Scientist: The target is a DUF3284 domain-containing protein from Allobaculum.

Its sequence is: MQVEVTRIFETPGDVLYDFLMEKIARQISEQYGVRIEPEDLTSGYALKTRLLDDRRGPVLRLRILQAVRGESFKLVTLLEGQKISNDYRLDADGSSTKLTIRQTVESNDFSGEKEGLKARLEKRRRIARLAAMLSSLNADLTKANRDQKR

The starting minibinder is: SEEDAKAEEALIESVLDDIMIIEAKALSPGGLSIGELEALQKLYVEKSKSSAELQKLVDDFFDELIAEVAYRNAHQ

In silico complex, binder last:
């Protein structure tokens, strides 16, 4: 399954990238109960950890395949047989920046399967979550701009 | 018939779109109450009565959403 969302932000690419790294680090830290700082989000970063703080919890594997400030960021997670690739692309659009997020989900349950109602709902849910992230990112940028105005 | 298949597909698309909007609202500040979610569950299960598969999906969706909202209310 693959989903894609795009939004134009009225901000330079390096600024957008830095805010994006803050949001991604927070999201991963909260979702998996780990401590990841934006400074950790560099090409070649890898994390392997057991969740649920015991020996019987599932193992998360996380790897950053690409991190080019202001241009691109690619993150892959493997958990419970599901591989999720998040590909972030920043393209200059005049004085603005176009952010494209492409998410690819590979799973034993959905690989090569016809799109049933469950898959159609899951696709919608993933699009909605990505759109919410873009809205949250825009809210953060708007607040930062307001706080710096005289 | 072809017209019936198109109507069922349109119903499926409409119901899936609507329950995503409901989820977003339920998990937002100012949200939706458990009672409101239970009323919406009954409404959308009834709207889905022509498709047993859709009806089950909708019922399960609201059960999960209600459980999540109840959890968040207890663990603010």
């Amino acid at each position: 399954m693959q989903v894609e969302v795009t939004r134009i932000f009225e901000t330079p690419g390096d600024v957008l990238y830095d805010f994006l790294m803050e949001k991604i680090a927070r999201q991963i830290s909260e979702q998996y109960g780990v401590r990841i700082e934006p400074e950790d989000l560099t090409s070649g970063y890898a994390l392997k950890t057991r969740l649920l703080d015991d020996r019987r919890g599932p193992v998360l594997r996380l790897r950053i395949l690409q991190a080019v400030r202001g241009e691109s960021f690619k993150l892959v997670t493997l958990l419970e047989g599901q591989k999720i690739s998040n590909d972030y692309r920043l393209d200059a659009d005049g004085s603005s920046t176009k952010l494209t997020i492409r998410q690819t989900v590979e799973s034993n349950d959905f690989s090569g399967e016809k799109e049933g109602l469950k898959a159609r709902l899951e696709k919608r849910r993933r699009i909605a979550r990505l759109a919410a992230m873009l809205s949250s990112l825009n809210a953060d940028l708007t607040k930062a701009n307001r706080d710096q105005k005289r | 018939s072809e017209e019936d298949a198109k109507a069922e597909e349109a119903l499926i698309e409409s119901v899936l779109d609507d329950i995503m909007i409901i989820e977003a609202k339920a998990l937002s500040p100012g949200g939706l109450s458990i009672g409101e979610l239970e009323a919406l569950q009954k409404l959308y299960v009834e709207k889905s009565k022509s498709s047993a598969e859709l009806q089950k999906l909708v019922d399960d969706f609201f059960d999960e959403l209600i459980a999540e909202v109840a959890y968040r209310n207890a663990h603010q």

Colleague: Every structure and outcome here comes from a prediction, with nothing measured in a lab.

Scientist: What happens with E9D and L16K in the binder's first helix?

Colleague: That variant ranks far lower than the start. Originally, E9 forms a salt bridge with target R120, and L16 rests against target L121 and R124. The variant has no reliable pose, but lysine plausibly brings an unwelcome positive charge into a patch of leucine and arginine.

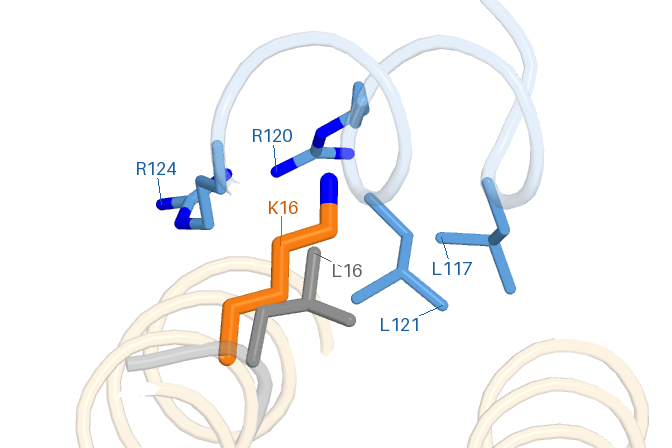
L16K laid onto the earlier pose near target L117, R120, L121 and R124, with the old side chain gray, the new one orange and target residues blue. Dashes in these pictures mark polar contacts in a single prediction; some don't hold up in repeat predictions, and the text doesn't count them.

Scientist: What about M20R and E23G, further along that helix?

Colleague: The calculation strongly disfavors them. M20 lies against target L121, R124 and R125, and E23 pairs with that same R125. The model cannot place the variant with confidence. Adding a positive charge while removing an acid probably suits these arginines poorly, and glycine may loosen the helix.

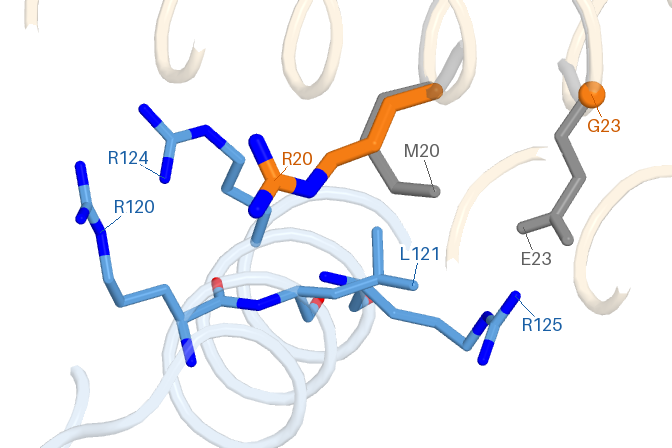
M20R and E23G superimposed on the earlier pose, beside target R120, L121, R124 and R125.

Scientist: And E13Q with L54K?

Colleague: This variant is much less likely to bind, by the model. E13 bridges to target R120 and R124, while L54, in the binder's third helix, touches target L117. No dependable pose emerges, but glutamine cannot form salt bridges and lysine puts a charge at a hydrophobic contact, so either could be responsible.

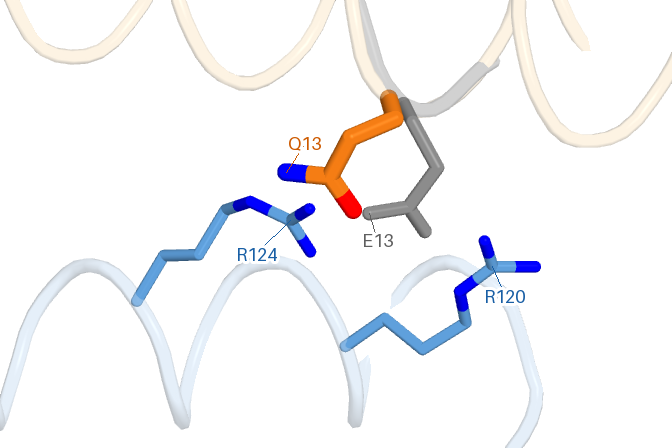
E13Q laid onto the earlier pose, with target R120 and R124.

Scientist: How do M20A and F61H fare?

Colleague: They rank far higher, and this variant replaces the start as the incumbent. A20 keeps only methionine's contact with target R124. In the third helix, H61 settles against target L121 and R125, which phenylalanine only grazed. Binder E23 gains packing against target R125 and a salt bridge to R129, and binder A24 meets target A128, although binder I19 leaves target L121. A smaller residue at 20 may let the helices seat differently, but neither replacement can take the credit alone.

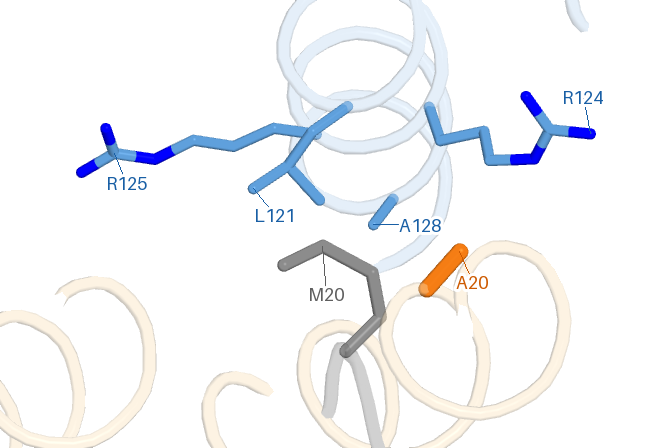
M20A beside target L121, R124, R125 and A128.

Scientist: From there, what do E13W and L27M do?

Colleague: Binding is predicted to be much weaker. In the incumbent, E13 pairs with target R120 and R124, and L27, also in the first helix, leans on target R129. The variant's placement is uncertain. Trading an acid between arginines for a bulky ring looks costly, though methionine may contribute.

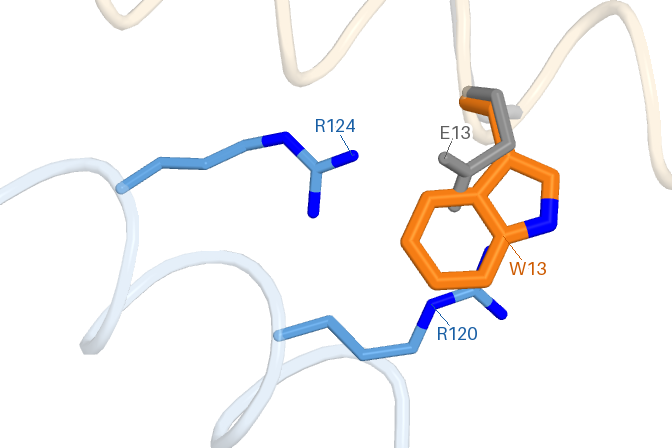
E13W superimposed on the earlier pose, near target R120 and R124.

Scientist: What about E9Y and A20I?

Colleague: The pair ranks lower than the incumbent. Y9 only brushes target R120, where glutamate made a salt bridge. I20 reaches target L121 and R125 as well as R124, and binder I19 regains target L121. However, binder I12, A24 and L27 lose target L117, A128 and R129, respectively. Extra packing in the middle of the helix apparently fails to repay the losses on either side.

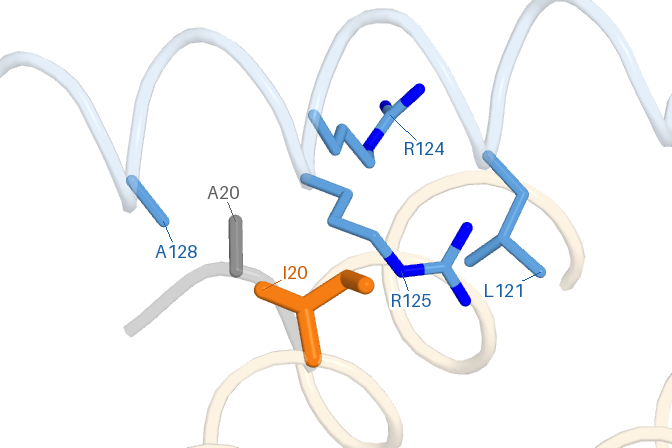
A20I among target L121, R124, R125 and A128.

Scientist: Suppose the replacements are E23T and E53F.

Colleague: That variant is heavily disfavored by the calculation. E23 contacts target R125 and A128 and forms salt bridges with R125 and R129, while E53, in the third helix, lies against target L117. There is no trustworthy new pose, but removing these acids may reduce attraction to such a positive surface.

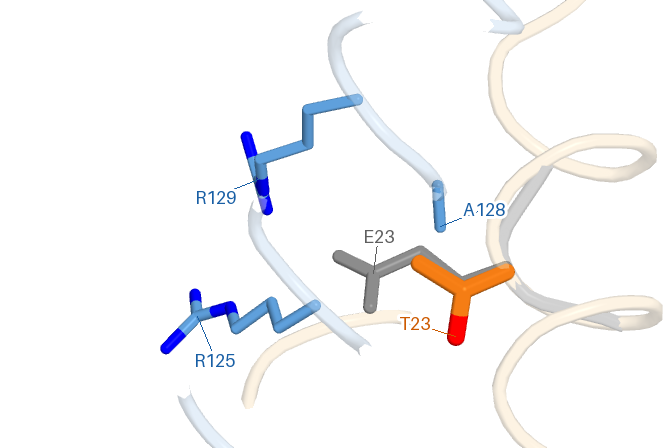
E23T laid onto the earlier pose, with target R125, A128 and R129.

Scientist: And D17N with A24F?

Colleague: This one is predicted to bind better and becomes the incumbent. N17 makes a hydrogen bond to target R124 in place of aspartate's salt bridge. Where A24 touched only target A128, F24 covers A128, A131 and A132, and binder I19 returns to target L121. Those small alanines plausibly leave a hydrophobic shelf for the ring, though its effect isn't separated from that of D17N.

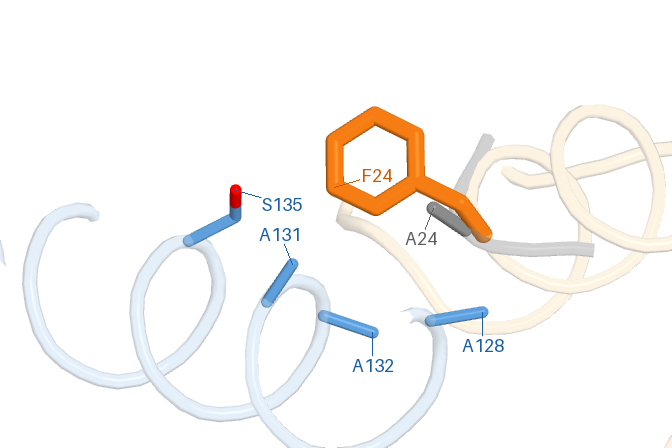
A24F beside target A128, A131, A132 and S135.

Scientist: What comes of L16E and L54F?

Colleague: They make binding far less likely, by the model. L16 nestles among target R120, L121 and R124, and L54 meets target L117. The variant has no convincing pose. An acid might seem suited to arginines, but position 16 may need to cover their hydrocarbon stems and the neighboring leucine. Phenylalanine could also crowd position 54.

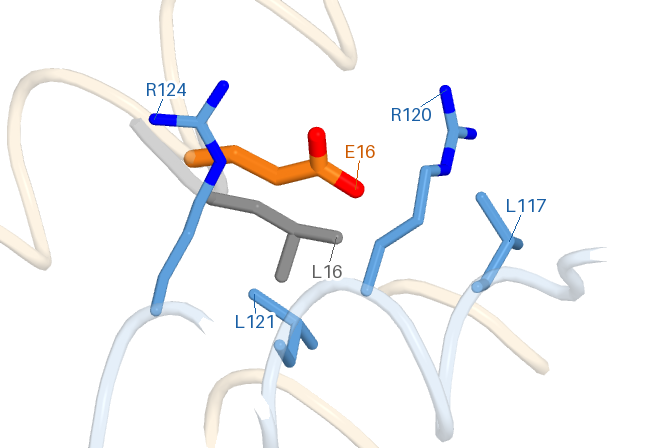
L16E near target L117, R120, L121 and R124.

Scientist: How about K6A and H75R, near the binder's two ends?

Colleague: The ranking is essentially unchanged, so the incumbent stays. Neither residue at position 6 makes a lasting target contact. H75 skims target R26, whereas R75 lies against target E30 and forms a salt bridge with it. That peripheral pairing brings no evident gain.

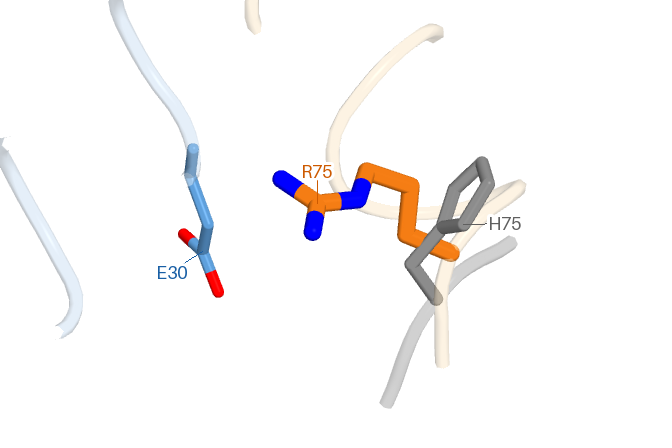
H75R with target E30.

Scientist: What do E23D and F24S do?

Colleague: The variant is predicted to bind much more weakly. D23 keeps the salt bridges to target R125 and R129 but stops packing against R129. S24 touches only target A128, giving up A131 and A132. Binder L27 also loses target R129, and binder loop residue P29 leaves target S135 and S136. Since the charge pairs survive, lost packing is the likelier explanation.

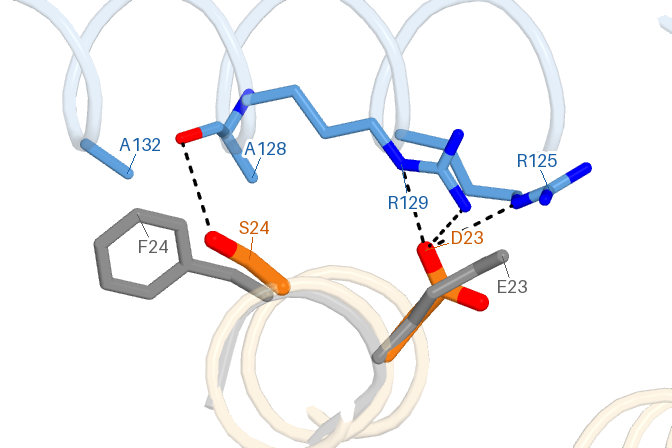
F24S and E23D, with the old binder laid onto the new pose, beside target R125, A128, R129 and A132.

Scientist: And E53V with H61E, both in the third helix?

Colleague: They rank far below the incumbent. E53 touches target L117, while H61 fits against target L121 and R125 and hydrogen-bonds to the latter. The new pose is unreliable, so the cause is unclear. Glutamate may be a poor substitute for the ring's packing, even beside an arginine.

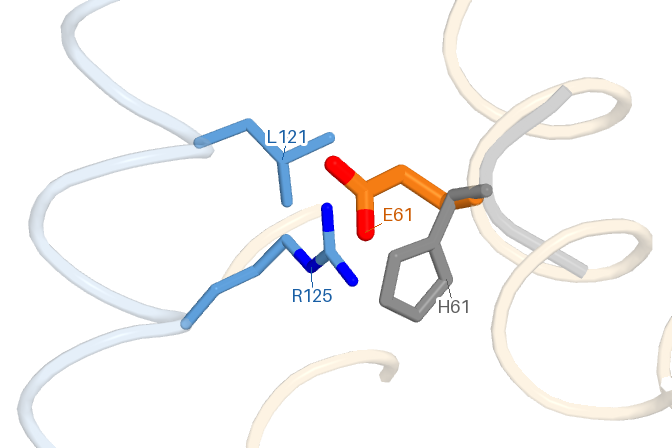
H61E superimposed on the earlier pose, with target L121 and R125.

Scientist: What about A20E and E23K?

Colleague: The calculation disfavors them by a wide margin. A20 sits against target R124, and E23 pairs with target R125 and R129. Without a credible new pose, I can only infer that lysine repels those arginines and that glutamate may fit poorly in alanine's space.

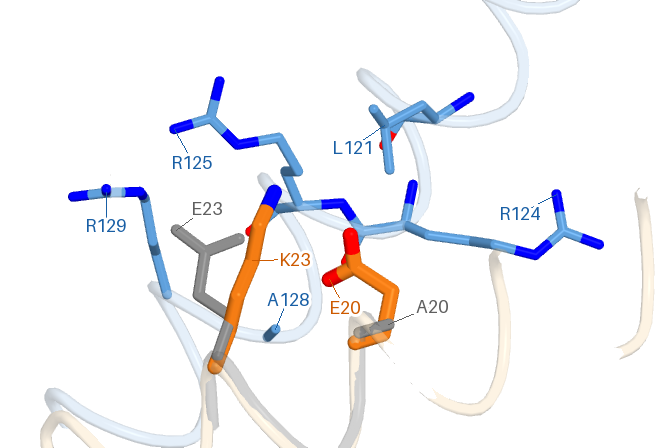
E23K and A20E laid onto the earlier pose, near target L121, R124, R125, A128 and R129.

Scientist: How does L16I fare with S28T in the loop?

Colleague: Predicted binding is far worse. I16 touches target R120, L121 and R124, just as leucine does, and T28 rests on target A132, which serine only grazed. Yet binder F24 trades target A128 for S135, and binder P29 loses target S135 and S136. These beta-branched replacements may shift the ring and loop, though the contacts don't fully explain so large a drop.

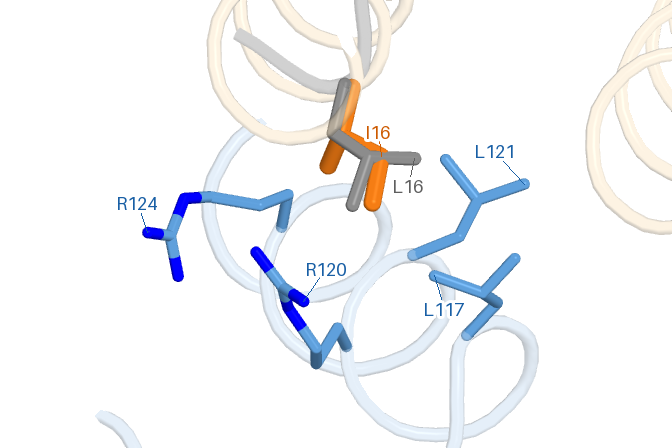
L16I among target L117, R120, L121 and R124.

Scientist: What happens with N17D and E23I?

Colleague: The variant ranks about level with the incumbent, which is kept. D17 restores the salt bridge to target R124. I23 lies against target R125 and A128, giving up the bridges to R125 and R129. Binder F24 moves from target A128 to S135, binder L57 loses target L121, and binder H61 loses its hydrogen bond. So an acid at 23 is dispensable here, perhaps because hydrophobic packing or the restored charge at 17 compensates.

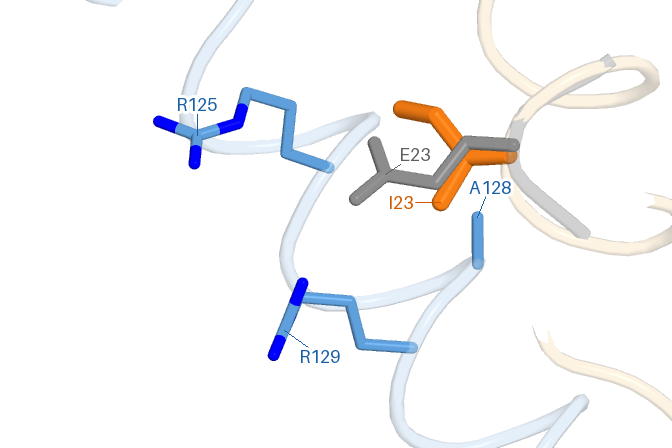
E23I beside target R125, A128 and R129.

Scientist: And E9L with E68W?

Colleague: By the model, that variant is much less likely to bind. E9 pairs with target R120 and E68, in the third helix, with target R129, but neither new side chain holds a steady contact. Binder E23 and L27 also lose packing against target R129, and binder L54 leaves target L117. The acids may secure opposite ends of the interface.

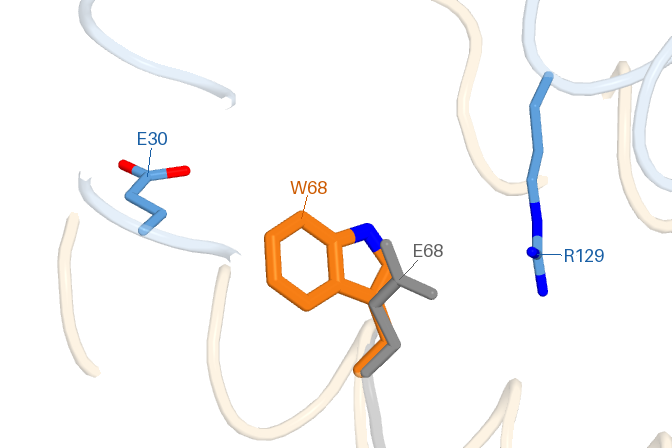
E68W with target E30 and R129.

Scientist: Which design is best overall?

Colleague: The one carrying M20A, F61H, D17N and A24F, which ranks far above the start and has a confidently predicted interface.

Its sequence is: SEEDAKAEEALIESVLNDIAIIEFKALSPGGLSIGELEALQKLYVEKSKSSAELQKLVDDHFDELIAEVAYRNAHQ

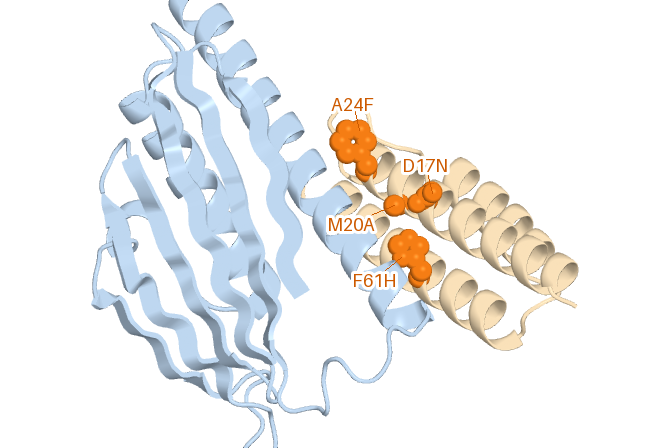
The whole final complex, with the target pale blue, the binder pale orange and side chains that differ from the start as orange spheres.

Scientist: So what does this target want from a binder?

Colleague: The predictions favor hydrophobic packing bordered by acids, matching a helical target surface of leucines, alanines and arginines. Binder I12, L16, I19, L54 and L57 cover target L117 and L121, with binder H61 against target L121 and R125. Binder E9, E13, E23, E64 and E68 pair with target R120, R124, R125 and R129. The favored design also has a small residue at 20, an aromatic ring at 24 over the target's alanines, L27 against target R129, and P29 against target S135, S136 and A139. Position 17 accommodates asparagine or aspartate, and isoleucine is tolerated at 23 alongside D17.

The calculation disfavors variants that put a charge at 16 or 20, replace the glutamate at 9 or 13, shrink F24, or combine beta-branched residues at 16 and 28. Because the replacements come in pairs, each preference at a single position remains an inference.